The target is a nuclear transport factor 2 family protein from Brevundimonas.

Target sequence: MIAAALISALTVCEPGAVARTAAEAVDAFMAAYNARDLAAAEAVISPGARIGLGAGLQMTGADLIGNYRTHIFLTEPAYVMRPLQQLAVGDTVAQTEAFTGGPQGTFTGLTVYRVKDGCIVEMSVNT

Starting nanobody, numbered sequentially along the chain: QVQLQESGGGLVQPGGSLRLSCAASGTIGPFGLMGWYRQAPGKERELVASITGSGSTNYAESVEGRFTISRDNVKNTLYLQMNSLKPEDTAMYYCRDVFTNSWGQGTQVTVSS

Co-folded model of the target and the binder:
Amino acid sequence: MIAAALISALTVCEPGAVARTAAEAVDAFMAAYNARDLAAAEAVISPGARIGLGAGLQMTGADLIGNYRTHIFLTEPAYVMRPLQQLAVGDTVAQTEAFTGGPQGTFTGLTVYRVKDGCIVEMSVNT
Amino acid sequence: QVQLQESGGGLVQPGGSLRLSCAASGTIGPFGLMGWYRQAPGKERELVASITGSGSTNYAESVEGRFTISRDNVKNTLYLQMNSLKPEDTAMYYCRDVFTNSWGQGTQVTVSS
């Protein structure tokens, strides 16, 4: 029982649980998405993360993970999220990204990430 | 490129109902996150409701309990059921595909006696 509880706790990203740079956290997120690895995504995205999607739309990290589990990882398995350019300063990462390989063609965007103690706590997604 | 076409707007009395539709064609963003927005004359465009690909919904406080956002993934259509309409709901209503940042042309909803 204790081992199972510890395994469950390790799937949630809490600041300070994993020593890594902001860039490493964003790279881990890219890898988790591309592997369709929900546990790895949960381990890098804080459930309380604030995710801005423009025009006043916001969601939480928990909402994003839920969307991955029930929709994106089931219905869009062909898309690959490809980082194009990455700039990192302290806890901030600005990255252009392309989603490629799917039946609907390529689209790109710029995301600004804030990372606190190894966890993504903010995303500003700009397409 | 996704193309979005709203329909279902019109003139309705206070307390009435309307159902808006947003038909999506072409390349829809892979994440399924969509929203309804409205813009009254002289005001900024505001979020009314959003829905994730998983079906999770969020509503502006001014419409919660009266409006229901839903989707039909087979028909590729987003809906907004609007009940108990009030004059302050009068606006141009737009749908948005979030990850492509694509907007429809809008459908007018007018609530007046």

All structures and outcomes here come from a prediction model, with no binding measured.

## Trial 1: G53Y+V98I

In the starting design, our template, CDR2 residue G53 makes a backbone hydrogen bond to target N67, and CDR3 residue V98 rests on target L53 and L57. Enlarging both is computed to be unfavorable. No reliable pose emerges, leaving the responsible edit unknown.

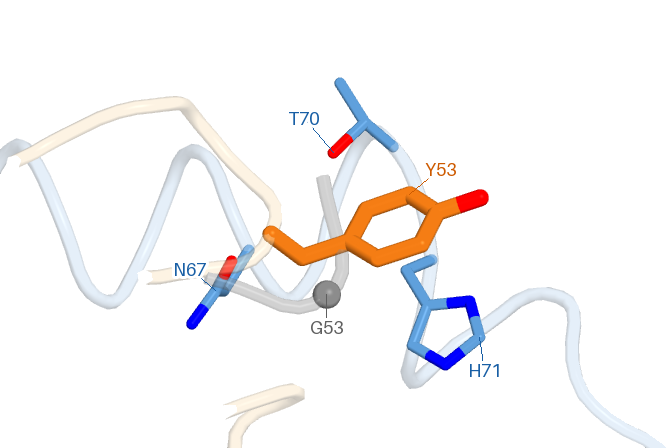
G53Y near target N67, T70 and H71, with the old side chain gray, the new one orange and target residues blue. These views use one predicted model apiece and draw its polar contacts as dashes; only those that persist from model to model count as bonds in the text.

## Trial 2: R96T+F99Y

In CDR3, R96 hydrogen-bonds to the backbone of target L53 and G54, while the binder's F99 backbone bonds to target T127. The variant underperforms in silico and cannot be placed confidently. Threonine may be too short to replace arginine's bonds.

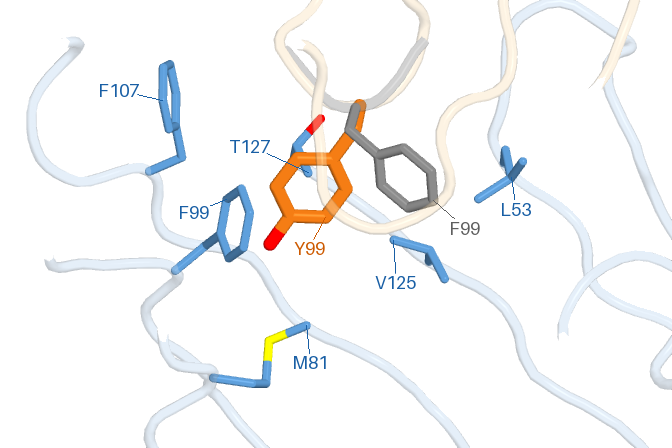
F99Y near target L53, F99, F107 and T127.

## Trial 3: G53K+N101G

Binder G53 supplies the backbone bond to target N67, and N101 in CDR3 only grazes target T127. This pair is predicted to be strongly deleterious. Without a dependable pose, contacts cannot explain why.

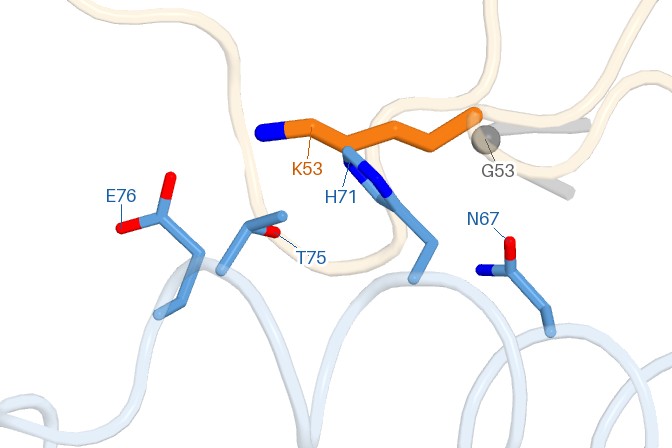
G53K overlaid on the template's pose, near target N67, H71 and E76.

## Trial 4: P30Q+T100S

P30 in CDR1 lies against target Y79 and F107, while T100 in CDR3 brushes target T127. The edits are predicted to be neutral, although the binder docks differently. Its Q30 finds no consistent partner and S100 skims target P103, so the tie says little about the original pose. The template stays.

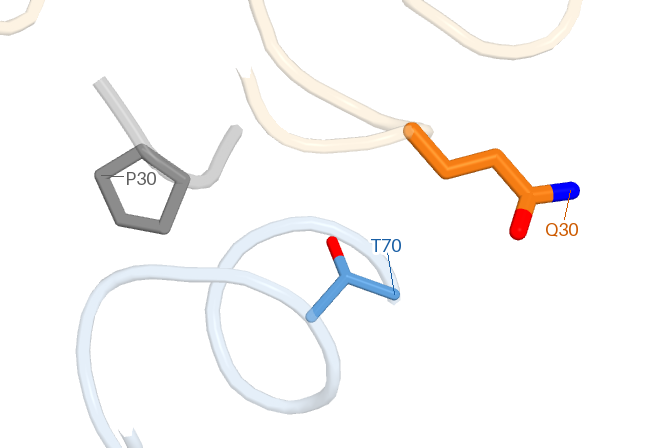
P30Q near target T70, with the old binder overlaid on the new pose.

## Trial 5: G32S+T52Y

G32 in CDR1 lightly touches target H71, and T52 in CDR2 sits at the edge of target M59 and N67. The variant is predicted to bind more weakly, with an uncertain pose. The added bulk may crowd the target's helix.

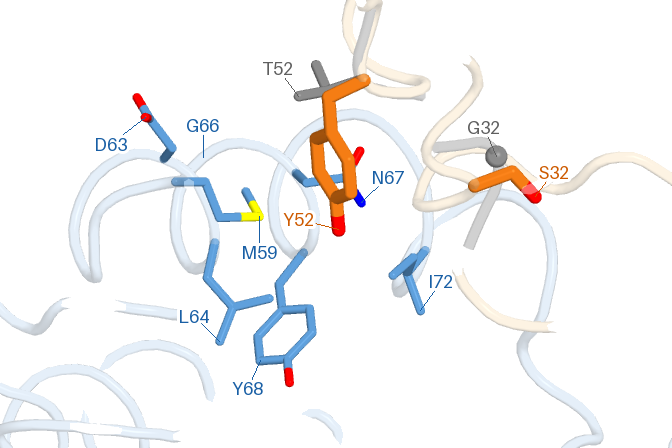
T52Y and G32S overlaid on the template's pose, near target M59, D63 and N67.

## Trial 6: V98L+F99E

Binder V98 covers target L53 and L57, and its neighbor F99 bonds through the backbone to target T127. These edits are predicted to be severely damaging, and no convincing complex forms. A carboxylate may be costly beside such a nonpolar strand surface.

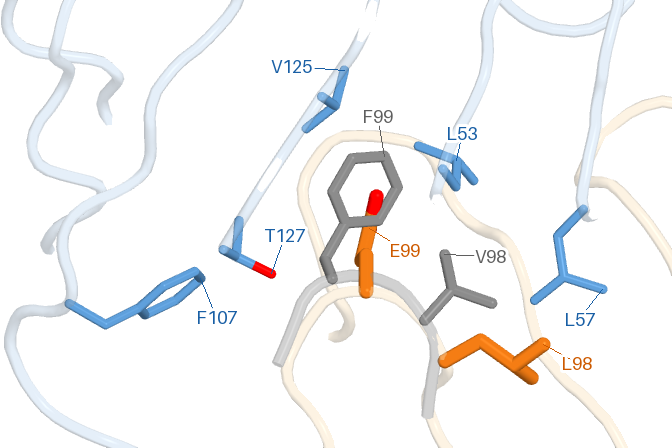
F99E and V98L near target L53, L57, F107 and T127.

## Trial 7: G53P+F99Y

Binder G53 and F99 both make backbone bonds, to target N67 and T127 respectively. Changing them is computed to be highly unfavorable, leaving the pose unresolved. Proline restricts the backbone and lacks an amide hydrogen, which could disturb CDR2, but the tyrosine may also contribute.

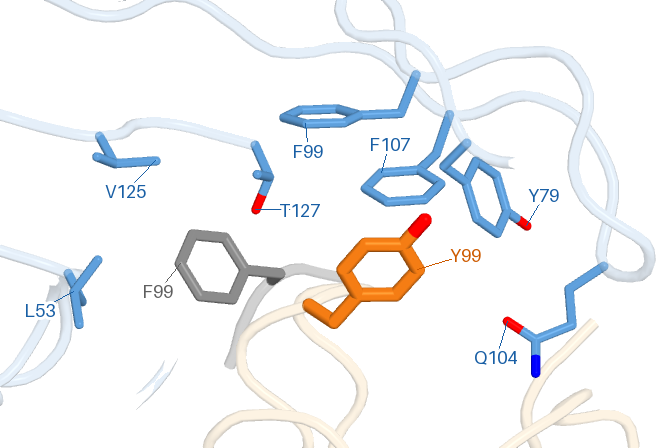
F99Y overlaid on the template's pose, near target F99, F107 and T127.

## Trial 8: T27L+V98L

T27 in CDR1 leans on target Q104, and binder V98 on target L53 and L57. The double leucine variant underperforms badly in silico, without a trustworthy pose. Every larger residue at binder position 98 has accompanied a loss, hinting at limited room.

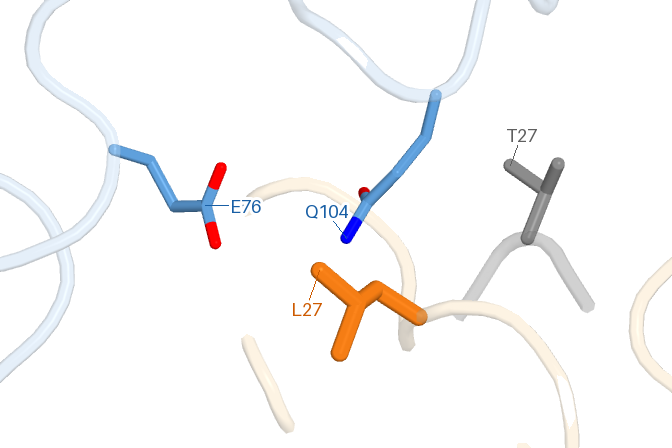
T27L overlaid on the template's pose, near target E76 and Q104.

## Trial 9: F31Y+G53Y

F31 in CDR1 nestles against target Y33, I72 and F99, and both it and binder G53 make backbone bonds to target N67. The pair is predicted to be advantageous and becomes the template.

Binder Y31 keeps its backbone bond but now meets target L53, M59, L64, F99 and V125, while binder Y53 lies on the helical target residues T70 and H71. The binder's P30 gains a backbone bond to target N67 and its T52 reaches target D63, though its V98 leaves target L57. Wider nonpolar burial plausibly helps. G53Y also appeared in trial 1, so its effect cannot be separated from the accompanying edit.

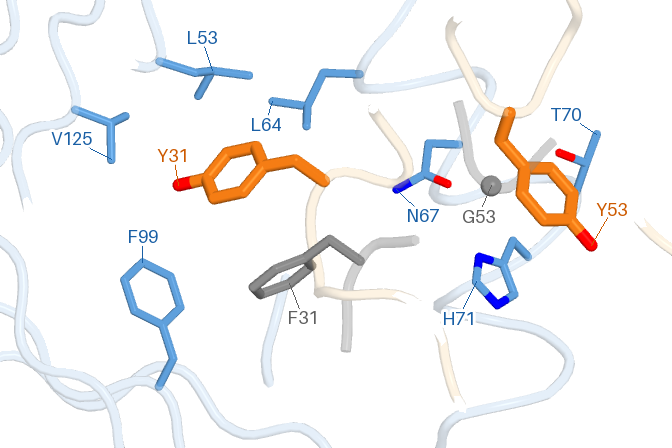
F31Y and G53Y near target L53, L64, N67, T70, H71 and F99.

## Trial 10: P30A+Y53F

Binder P30 now sits on target Y79 and F99 and bonds to N67, while binder Y53 covers target T70 and H71. Trimming both is predicted to be markedly deleterious, and the pose becomes unreliable. Either proline's rigidity or tyrosine's hydroxyl could matter.

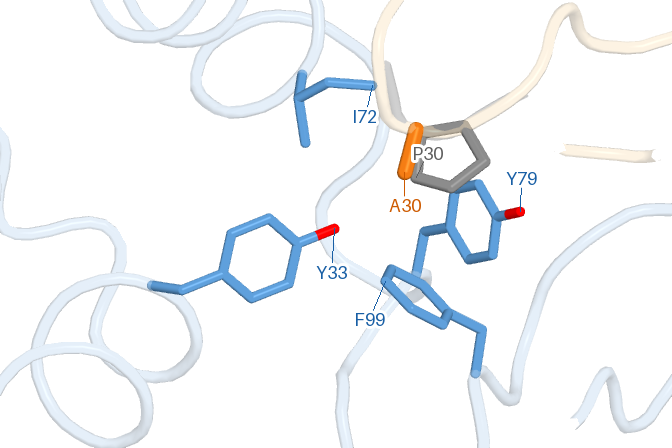
P30A near target Y33, I72, Y79 and F99.

## Trial 11: T27F+G32R

Binder T27 contacts target E76, Y79 and P103, and binder G32 just reaches target N67. The variant is predicted to bind much more weakly and has no settled pose. Two large side chains may not fit this closely held loop.

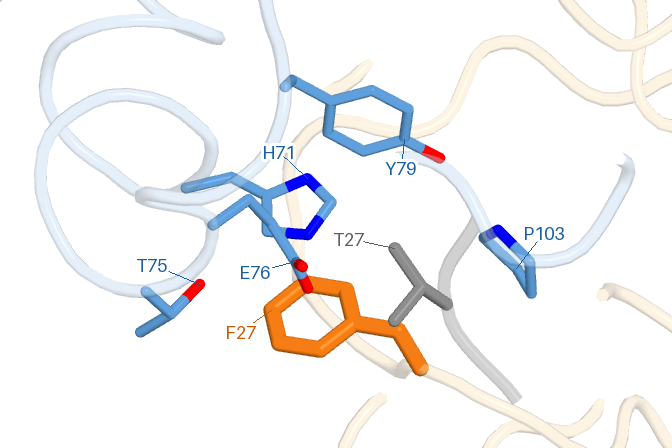
T27F overlaid on the template's pose, near target E76, Y79 and P103.

## Trial 12: L33I+N58R

L33 in CDR1 rests on target strand residues L53, L57 and Q58, while N58 in CDR2 grazes target Q58. The variant outperforms the template in silico and replaces it.

Binder I33 keeps target L53 and L57 and trades Q58 for M59, which binder Y31 gives up. Binder R58 only skims target Q58, M59 and T60. Isoleucine may fit the nonpolar patch better, but these small shifts do not clearly explain the gain.

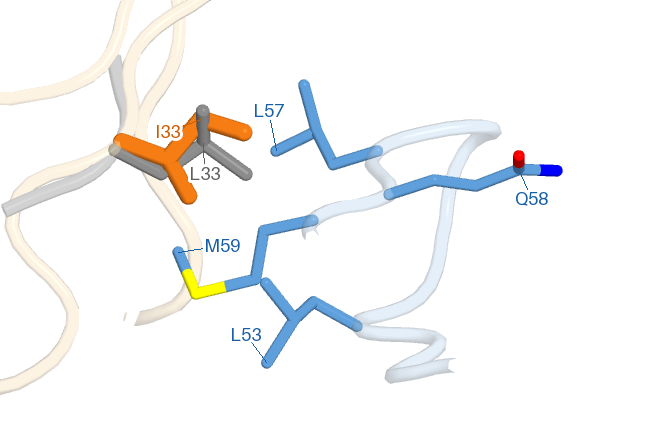
L33I near target L53, L57, Q58 and M59.

## Trial 13: T27E+Y53Q

Binder T27 touches target Y79 and P103 and makes a backbone bond to Q104, while binder Y53 lies on target H71. The edits are predicted to be tolerated, with no real gain, so the template stays.

Binder E27 loses target Y79 but keeps the rest. Binder Q53 retains target H71 and, like binder G32, gains a backbone bond to target N67, while binder P30 loses its own. These exchanges may roughly cancel.

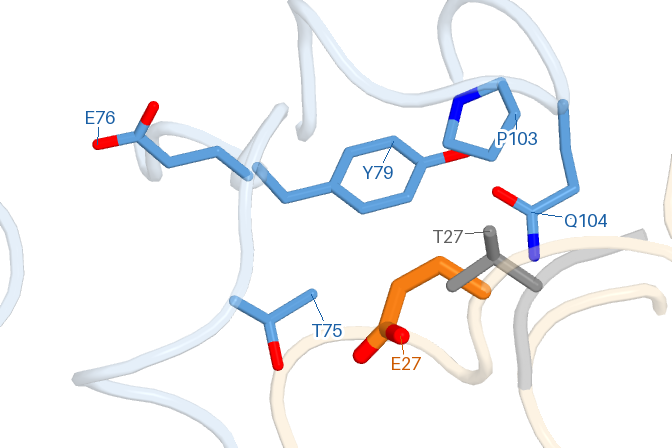
T27E near target E76, Y79, P103 and Q104.

## Trial 14: Y53G+R58N

Both edits restore starting residues, removing binder Y53 from target H71 and binder R58 from beside target Q58, M59 and T60. The reversion is computed to be strongly unfavorable.

Binder G53 and N73 now hydrogen-bond to target H71, but binder N58 has no lasting contact. The binder's I33 loses target M59 and its F99 loses target T127. Evidently the tyrosine, the arginine or both contribute, perhaps by steadying the wider interface.

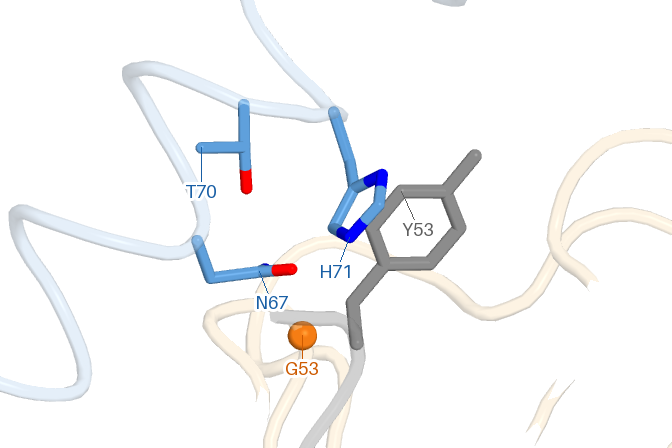
Y53G near target N67, T70 and H71.

## Trial 15: G32H+Y53H

Binder G32 sits just at target N67, and binder Y53 against target H71. The two histidines are predicted to be damaging.

Binder H32 merely brushes target M59 and N67, while binder H53 contacts target N67 and H71 and hydrogen-bonds to T70. CDR1 gains some packing but loses the backbone bonds from its T27 to target Q104 and its P30 to target N67. That shift may outweigh the additions.

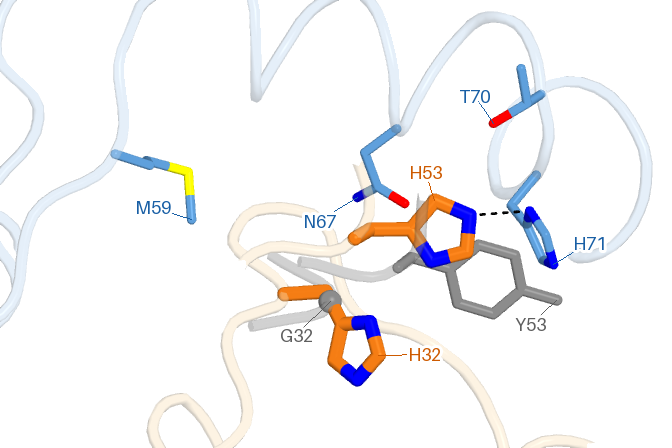
Y53H and G32H near target M59, N67, T70 and H71.

## Trial 16: P30V+T52K

Binder P30 bonds to target N67 and rests on Y79 and F99, while binder T52 meets target M59 and D63. In silico, the variant underperforms by a wide margin, with no credible pose. Lysine could in principle pair with target D63, but its length or the missing proline may cost more.

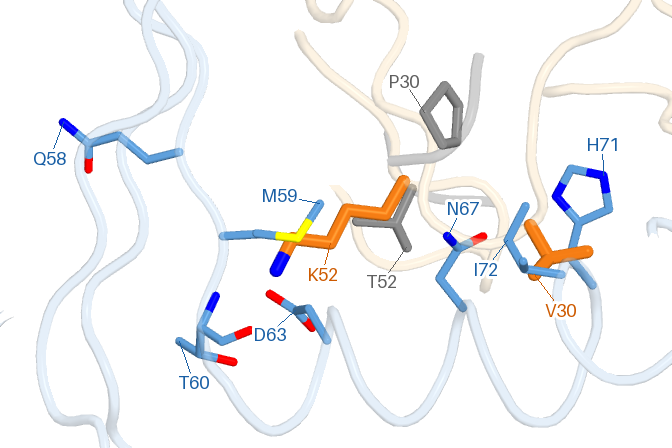
P30V and T52K overlaid on the template's pose, near target M59, D63, N67 and I72.

## Trial 17: Y31S+Y53I

Binder Y31 lies among target L53, L64, F99 and V125 and bonds to N67, while binder Y53 covers target H71. Replacing both rings is predicted to be very deleterious, and the binder cannot be reliably positioned. Serine probably leaves the hydrophobic patch unfilled, though isoleucine may share the blame.

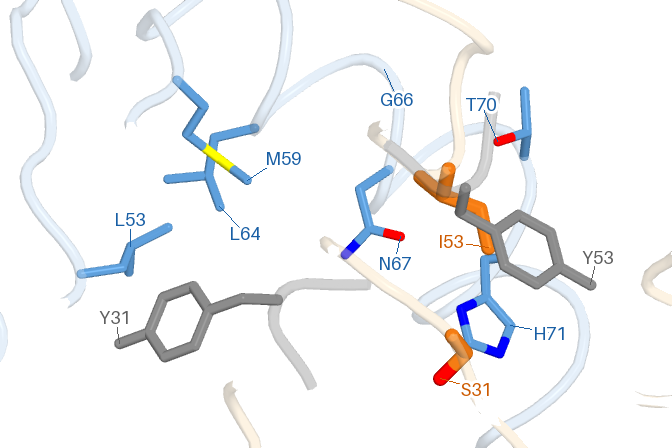
Y31S and Y53I overlaid on the template's pose, near target L53, L64, N67 and H71.

## What the target wants

The best design comes from trial 12 and carries F31Y+L33I+G53Y+N58R. It is predicted to bind far more tightly than the start, with moderate confidence in the interface.

Final sequence: QVQLQESGGGLVQPGGSLRLSCAASGTIGPYGIMGWYRQAPGKERELVASITYSGSTRYAESVEGRFTISRDNVKNTLYLQMNSLKPEDTAMYYCRDVFTNSWGQGTQVTVSS

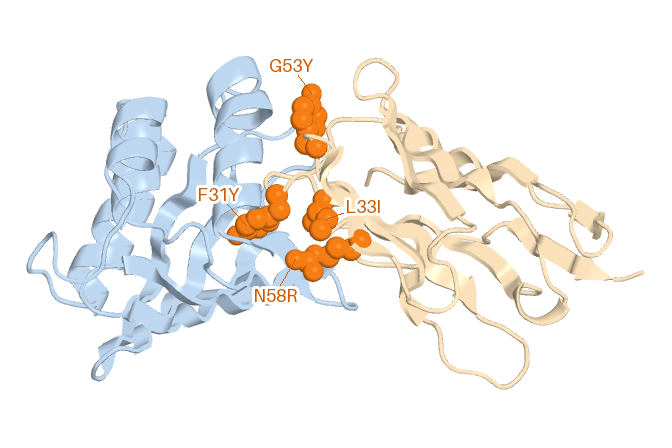
The final complex, with the target pale blue, the binder pale orange and changed side chains as orange spheres.

Because every edit came paired, preferences at single positions are inferences. The predictions favor a CDR1 with proline at 30 against target Y79 and F99, tyrosine at 31 among target L53, L64, F99 and V125, and isoleucine at 33 on target L53, L57 and M59. Backbone bonds to target N67 and Q104 hold this loop, and binder position 27 accepts threonine or glutamate.

In CDR2, the predictions favor threonine at 52 beside target M59 and D63, tyrosine or glutamine at 53 against target H71, and arginine at 58, despite its light contacts. In CDR3, valine at 98 meets target L53, and phenylalanine at 99 meets target F99, F107 and T127. Framework Y37 and L47 cover target A55 through L57.

The modelled losses argue against large hydrophobic residues at binder position 27, any side chain at 32, and extra bulk at 52 or 98. They also caution against removing the binder's aromatic ring at 31, replacing its proline at 30 in this pose, or adding a hydroxyl or charge at its position 99.